# A nanobody against a cyanobacterial anti-sigma factor antagonist

How can a binder cover exposed hydrocarbon while accommodating the polar groups around it? That is the problem on this anti-sigma factor antagonist from Cyanophyceae, where a helix displays Ile78, Ile79 and Leu82 among polar and charged neighbors. Nothing here was tested at the bench: all structures and effects on binding are computed.

Target: MNINIFEPSGSLDGNKANELRNDVKDALSKGAKTILIDLKDVSFMNSSGIGALVATLKEVKKGGSKLFLCSLSEQVRIIFQLTKMERVFNTFLNREEFEENVSKSADG

Starting nanobody: EVKLVESGGGLVQPGGSLRLSCAASGSTSTFRTMGWYRQTPGKQRDLVADISSAGVTYYGDSVKGRFTISRDNTKNTVYLQMNSLKPEDTAVYYCYGLTPDLRLYWGQGTQVTVSS

This is the structural model for those sequences.
């Protein structure tokens, strides 16, 4: 499968999330069908970072590809819960769960 | 700097009531949402209830109908009235405040123990 994995780190603010968005767009232009963003090293997100992730999801869906997240820290999980982002993104506990369920992922 | 201070925890028998309060100080900004999480040892924090500055409430399924959240925006204070308490409600209760830019603030926690 044409899977591209991204591992951002630190605080995922608007600037870092836009850099990630550009990297994902490059992968899509090269034929990526599945994007996984592994958040294991991300400790915090602000509203601009979340907004950029939503924009990234829209770009991926528009191209007929799929986007998944994994390894949300407790802090990020709580922010997603409070902003209702759990309903927006398909998330897995870790990479192992992603690999186990990649063929069963919901369509975006 | 912003501080959240909880009060009102303690020991209570099953079927009893407690009222938690949490006051915010040191900020000129209004929290978009204030509320409560709870945590038992070795587990993740669970959302109990929260309330927006406009008065929109949310309750977790396990507390709906038993707990009531309210907010006094002029005092930057949130209250949790906890009725019909069960042993399963035993936890450390953490006040939280969420700013419009999604900065998340926590209180120090207050112990609630429901035991006969």
């Amino acid at each position: 499968m044409n899977i591209n994995i991204f591992e951002p780190s630190g605080s995922l603010d608007g600037n870092k999330a836009n850099e990630l968005r550009n990297d994902v767009k490059d992968a899509l232009s090269k034929g990526a069908k599945t994007i996984l963003i592994d958040l294991k090293d991300v400790s915090f997100m602000n509203s601009s970072g979340i907004g950029a992730l939503v924009a990234t999801l829209k770009e991926v869906k528009k191209g007929g590809s799929k986007l998944f997240l994994c390894s949300l820290s407790e802090q990020v999980r709580i922010i997603f819960q409070l902003t209702k982002m759990e309903r927006v993104f398909n998330t897995f506990l870790n990479r192992e769960e992603f690999e186990e369920n990649v063929s069963k992922s919901a369509d975006g | 700097e912003v501080k959240l201070v909880e009060s009102g925890g303690g020991l209570v028998q099953p079927g009893g009531s407690l009222r938690l309060s949490c006051a915010a100080s040191g900020s000129t900004s209004t929290f978009r949402t204030m509320g409560w999480y709870r945590q038992t040892p070795g587990k993740q924090r669970d959302l109990v209830a929260d309330i927006s500055s406009a008065g929109v409430t949310y309750y977790g399924d396990s507390v709906k109908g038993r707990f009531t959240i309210s907010r006094d925006n002029t005092k930057n204070t949130v209250y949790l009235q906890m009725n019909s308490l069960k042993p399963e409600d035993t936890a450390v209760y953490y006040c939280y405040g969420l700013t419009p830019d999604l900065r998340l603030y926590w209180g120090q926690g207050t112990q609630v123990t429901v035991s006969s």

Numbering is sequential along each chain, not by an antibody scheme. At the start, the binder's framework residues Tyr37, Leu47 and Trp106 help its CDR3 loop cover the helix, while its Tyr37 and Arg45 supply hydrogen bonds. Each round mutates the binder and compares it with the reference, the best design so far.

## CDR3 and the target's helix

Round 1. What happens with asparagine in place of Tyr96, which contacts the target's Leu82, and threonine in place of Leu104, which meets its Ile78 and Ile79?

Prediction: The pair is strongly deleterious, and no reliable complex emerges. Smaller, polar side chains probably cover these hydrocarbons poorly.

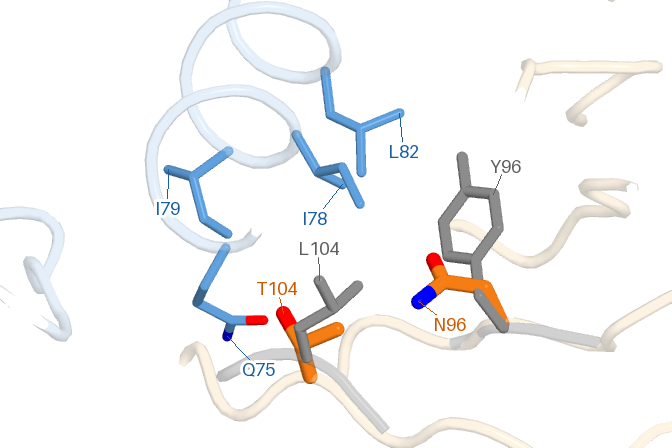
Thr104 and Asn96 (orange) and the old side chains (gray), overlaid on the reference pose near target Ile78, Ile79 and Leu82 (blue). These views use one predicted model apiece and draw its polar contacts as dashes; a bond that most other predictions lack is treated as absent in the text.

Round 2. Neither Ser29 nor Arg103 touches the target consistently. What about isoleucine in place of Ser29 and asparagine in place of Arg103?

Prediction: The effect is neutral, so the reference stays. Ile29 finds no partner and Asn103 only grazes the target's Phe44.

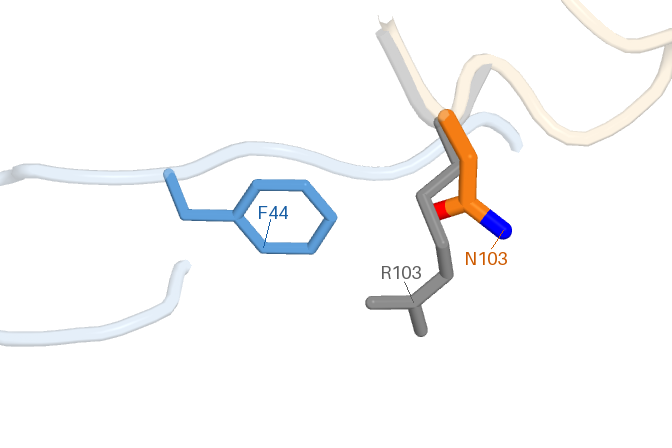
Asparagine in place of Arg103, beside target Phe44.

Round 3. Asp101 brushes the target's Asn46 and Ser47, and Leu102 rests against its Ser47 and Thr83. How do proline in place of Asp101 and phenylalanine in place of Leu102 fare?

Prediction: They are strongly deleterious, leaving the binding mode uncertain. Proline restricts the backbone and may distort the loop, though neither mutation is isolated.

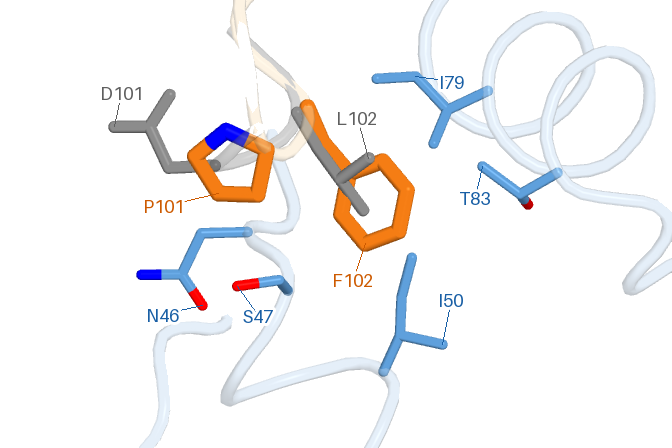
Phe102 and Pro101 near target Asn46, Ser47 and Thr83.

Round 4. What follows from glutamate in place of Asp50, which skims the target's Leu82, and aspartate in place of Leu98, which lies against it?

Prediction: A large deleterious effect, with no dependable placement. Burying a carboxylate against leucine would cost hydration and offer no opposite charge in return.

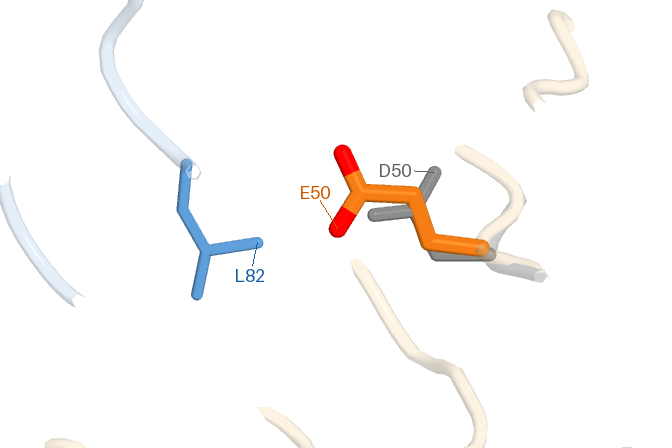
Glu50 overlaid on the reference pose, near target Leu82.

## The leucines of CDR3

Round 5. Leu98 covers the target's Leu82, and Leu104 its Ile78 and Ile79. What do valine in place of Leu98 and glycine in place of Leu104 do?

Prediction: Both together are strongly deleterious, and the pose is unresolved. Shortening these side chains plausibly leaves gaps over the helix.

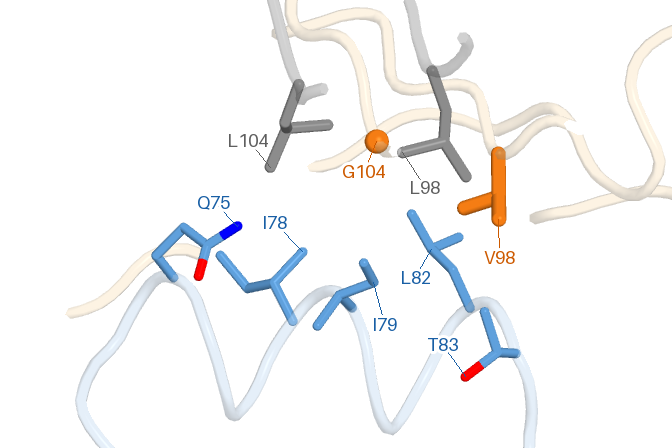
Gly104 and Val98 near target Ile78, Ile79 and Leu82.

Round 6. What about leucine in place of Asp101, lightly touching the target's Asn46 and Ser47, with isoleucine in place of Leu104, against its Ile78 and Ile79?

Prediction: This is deleterious. Leu101 merely brushes the target's Ser47, while Ile104 keeps Ile79 but trades Ile78 for Leu82. Side-chain shape may matter as well as hydrophobicity.

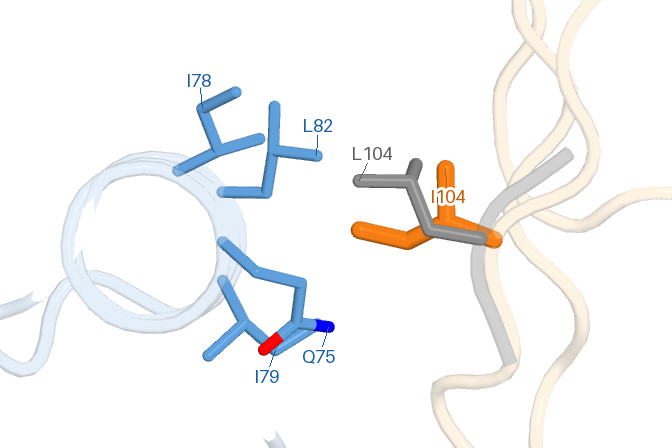
Ile104 beside target Ile78, Ile79 and Leu82.

Round 7. Tyr96 and Leu104 face the target's hydrophobic patch, and Asp101 and Leu102 its Ser47. What results from lysine in place of Tyr96, proline in place of both Asp101 and Leu102, and asparagine in place of Leu104?

Prediction: The set is strongly deleterious and yields no trustworthy pose. Polar groups over the patch and a stiffened loop are both possible causes.

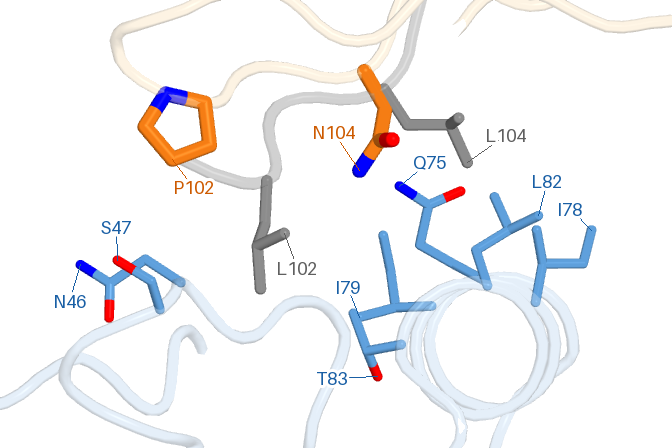
Pro102 and Asn104 overlaid on the reference pose, near target Ser47, Ile78, Ile79 and Thr83.

Round 8. Tyr96 and Leu98 share the target's Leu82, Asp101 skims its Asn46 and Ser47, and Leu104 meets its Ile78 and Ile79. What of asparagine in place of Tyr96, isoleucine in place of Leu98, glutamate in place of Asp101 and alanine in place of Leu104?

Prediction: Strongly deleterious, without a settled complex. Lost nonpolar surface at 96 and 104 is a likely contributor.

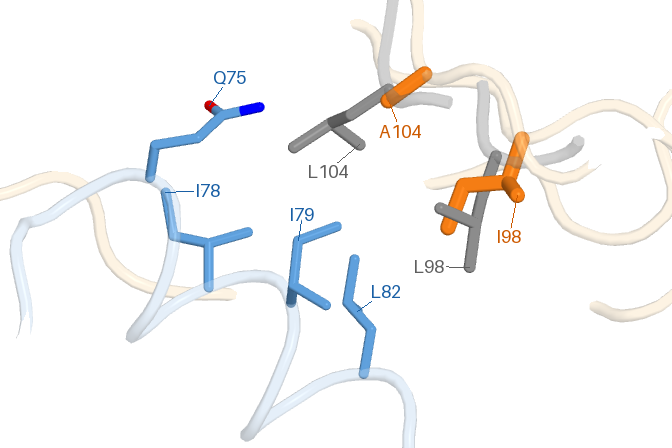
Ala104 and Ile98 overlaid on the reference pose, near target Ile78, Ile79 and Leu82.

## From the target's Ser47 to its Leu82

Round 9. Val56 has no steady partner, and Leu102 contacts the target's Ser47 and Thr83. How do glutamate in place of Val56 and isoleucine in place of Leu102 compare?

Prediction: They are beneficial, and this design becomes the reference. Ile102 keeps the same partners, Glu56 gains none, and the binder's Leu104 loses the target's Ile79. The contacts do not explain the gain.

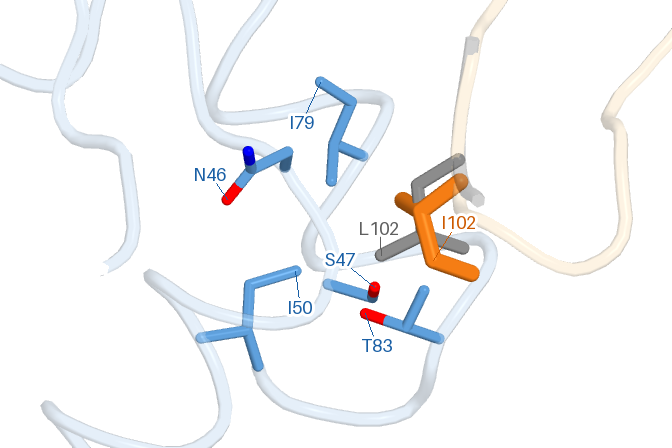
Ile102 beside target Ser47 and Thr83.

Round 10. Arg32 and Asp50 graze the target's Leu82, Tyr96 presses against it, and Leu104 meets its Ile78. What comes of tyrosine in place of Arg32, alanine in place of Asp50, glycine in place of Tyr96 and phenylalanine in place of Leu104?

Prediction: The combination is strongly deleterious, and its pose is doubtful. Removing the ring at 96 may uncover the target's Leu82, but the other mutations could share the blame.

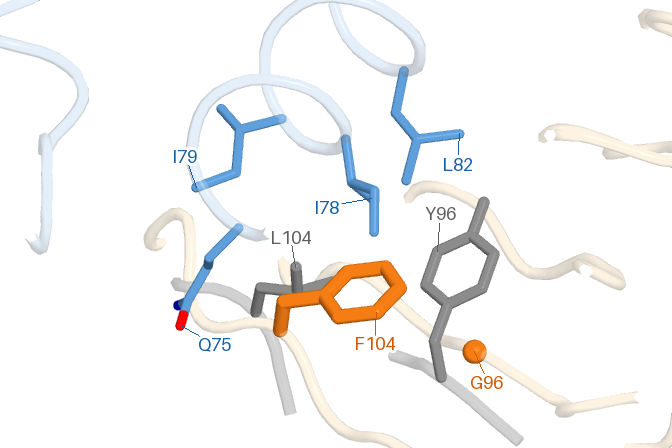
Phe104 and Gly96 near target Ile78, Ile79 and Leu82.

Round 11. What happens with phenylalanine in place of both Tyr96, on the target's Leu82, and Ile102, on its Ser47 and Thr83?

Prediction: The pair is beneficial and is carried forward. Phe96 retains the target's Leu82, and Phe102 adds its Asn46, Ile50 and Ile79, apparently filling more space between loop and helix. The binder's Asp50 and Leu98 settle against Leu82, and Asp50 forms a salt bridge with the target's Lys84. In hindsight, proline looks the likelier problem in round 3.

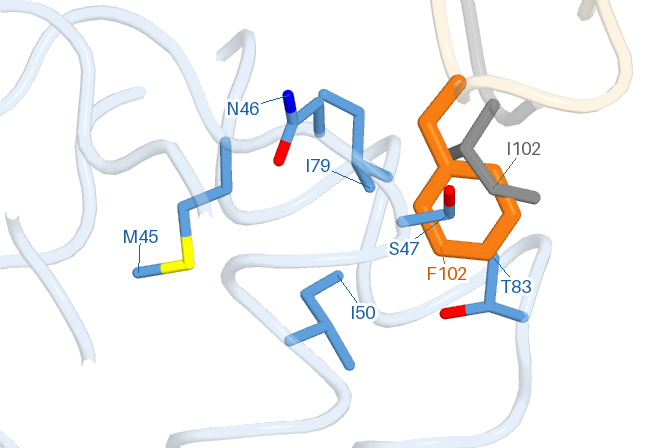
Phe102 among target Asn46, Ser47, Ile50, Ile79 and Thr83.

Round 12. Pro100 skims the target's Ser47, and Leu104 contacts its Ile78. What do valine in place of Pro100 and methionine in place of Leu104 bring?

Prediction: The change is deleterious, although Met104 adds the target's Leu82 and the binder's Tyr58 reaches Lys84. Val100 still only skims Ser47. Extra loop flexibility might outweigh the new contacts.

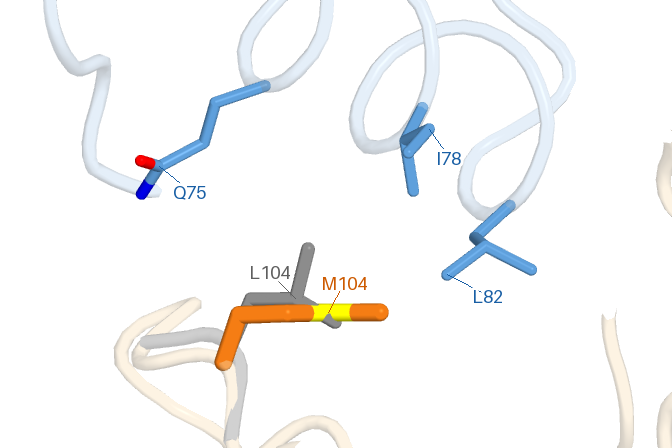
Met104 beside target Ile78 and Leu82.

Round 13. Arg32 grazes the target's Leu82 and Thr83, while Pro100, Asp101 and Phe102 surround its Ser47, Asp101 through a backbone hydrogen bond. What about leucine in place of Arg32, alanine in place of Pro100, tyrosine in place of Asp101 and asparagine in place of Phe102?

Prediction: These are strongly deleterious. Leu32 and Ala100 lose touch, the hydrogen bond disappears, and Asn102 keeps only the target's Ser47. A small amide probably cannot replace the ring's nonpolar surface.

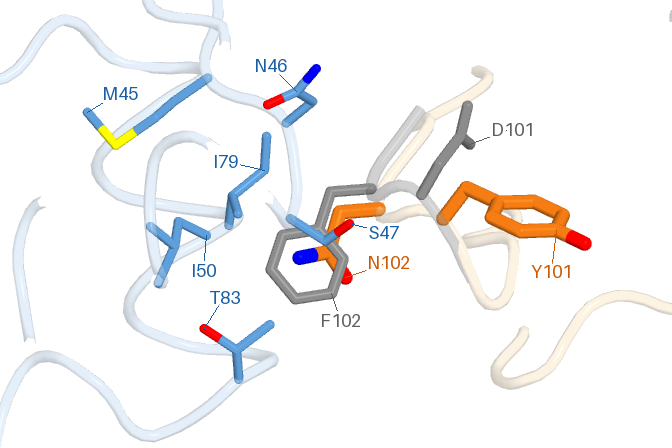
Asn102 and Tyr101 near target Ser47, Ile50 and Ile79.

Round 14. How do lysine in place of Arg32, at the edge of the target's Leu82 and Thr83, and glycine in place of Phe102, spanning its Ser47, Ile50 and Ile79, fare?

Prediction: The outcome is deleterious. Lys32 makes no lasting contact, and Gly102 only brushes the target's Met45, Ser47 and Ile79. The vacated space likely matters, though glycine here costs less than the previous set, so size is not the whole explanation.

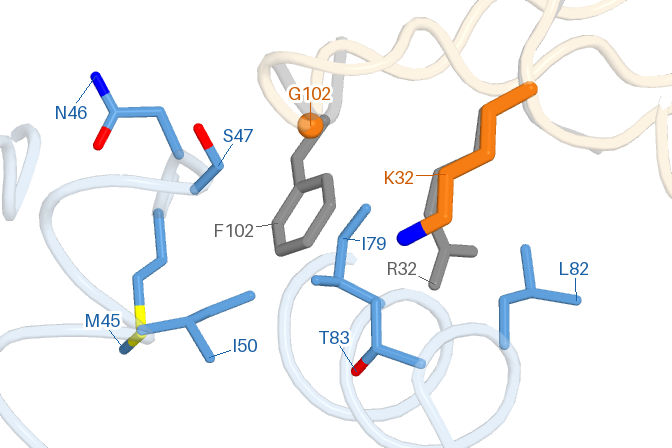
Gly102 and Lys32 near target Met45, Ser47, Ile79 and Thr83.

## The target's Leu82 and Lys84

Round 15. Phe96 lies against the target's Leu82, and Pro100 skims its Ser47. What follows from tyrosine in place of Phe96 and phenylalanine in place of Pro100?

Prediction: A strongly deleterious result. Tyr96 keeps its partner, but Phe100 has none. The binder's Asp50 loses the target's Leu82 and Lys84, and Phe102 loses Ile79. The added hydroxyl or missing proline may shift the fit.

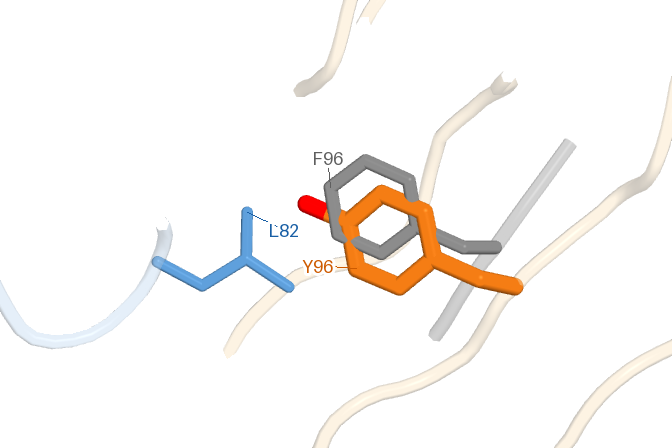
Tyr96 beside target Leu82.

Round 16. Arg32, Tyr58 and Pro100 lightly touch the target's Leu82, Lys84 and Ser47 respectively, and Phe96 covers its Leu82. What of asparagine in place of Arg32, glutamate in place of Tyr58, tyrosine in place of Phe96 and serine in place of Pro100?

Prediction: This too is strongly deleterious. Glu58 pairs with the target's Lys84, but the binder's Asp50 and Phe102 suffer the same losses as before. Both rounds restore Tyr96 and remove Pro100, so either could be responsible.

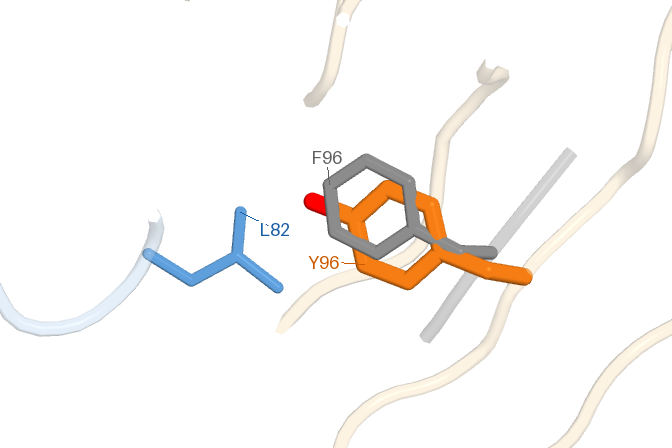
Tyrosine in place of Phe96, near target Leu82.

Round 17. Ser53 has no steady partner, Tyr58 grazes the target's Lys84, Leu98 meets its Leu82, and Arg103 now meets its Phe44. What results from arginine in place of Ser53, aspartate in place of Tyr58, phenylalanine in place of Leu98 and valine in place of Arg103?

Prediction: The set is beneficial and becomes the reference. Phe98 spans the target's Ile79, Leu82 and Thr83, and Asp58 takes over the Lys84 salt bridge from the binder's Asp50. Val103 keeps Phe44, while Arg53 stays unengaged. Broader coverage and charge pairing may both help.

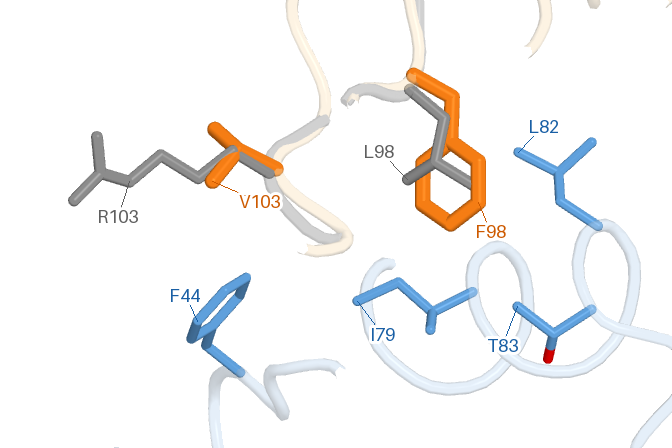
Phe98 and Val103 with target Phe44, Ile79, Leu82 and Thr83.

Round 18. Thr33 lacks a partner, Asp58 pairs with the target's Lys84, Phe98 covers its Ile79, Leu82 and Thr83, and Asp101 skims its loop near Ser47. What about aspartate in place of Thr33, tyrosine in place of both Asp58 and Phe98, and arginine in place of Asp101?

Prediction: The effect is strongly deleterious, with no convincing placement. Losing the charge pair and pushing a hydroxyl toward hydrocarbon are plausible reasons.

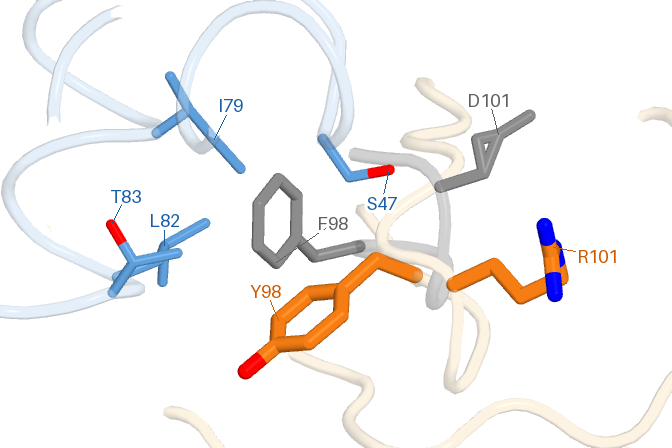
Tyr98 and Arg101 near target Ser47, Ile79, Leu82 and Thr83.

## The whole interface

The best design comes from round 17 and retains the mutations of rounds 9 and 11. Its modelled interface is confident, and it is predicted to be far better than the start.

Final nanobody: EVKLVESGGGLVQPGGSLRLSCAASGSTSTFRTMGWYRQTPGKQRDLVADISRAGETDYGDSVKGRFTISRDNTKNTVYLQMNSLKPEDTAVYYCFGFTPDFVLYWGQGTQVTVSS

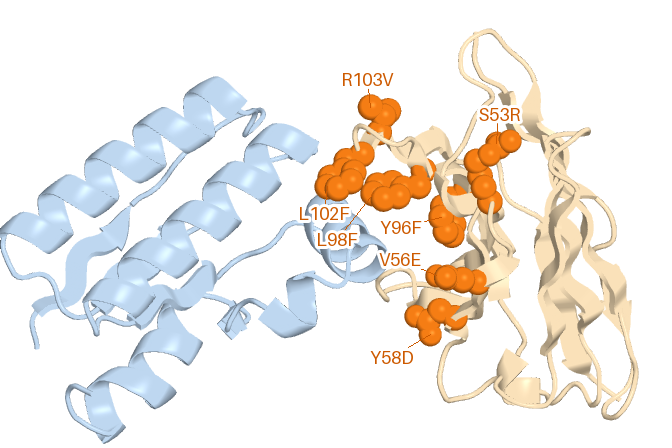
The final complex, with the target pale blue, the binder pale orange and side chains that differ from the start as orange spheres.

The predictions favor phenylalanines at binder positions 96 and 98 over the target's Leu82, and another at 102 reaching from its Ser47 to Ile50 and Ile79. They favor leucine at 104, joining framework Tyr37 and Trp106 over the target's Ile78. At the rim, the favored design pairs its Asp58 with the target's Lys84, sets Val103 against Phe44, and keeps framework hydrogen bonds to Glu74, Arg77 and Gln81.

The predictions disfavor small or polar side chains at binder positions 96, 98, 102 and 104, proline at 101, and replacing Pro100. Because mutations always came in groups, these preferences remain inferences about individual positions.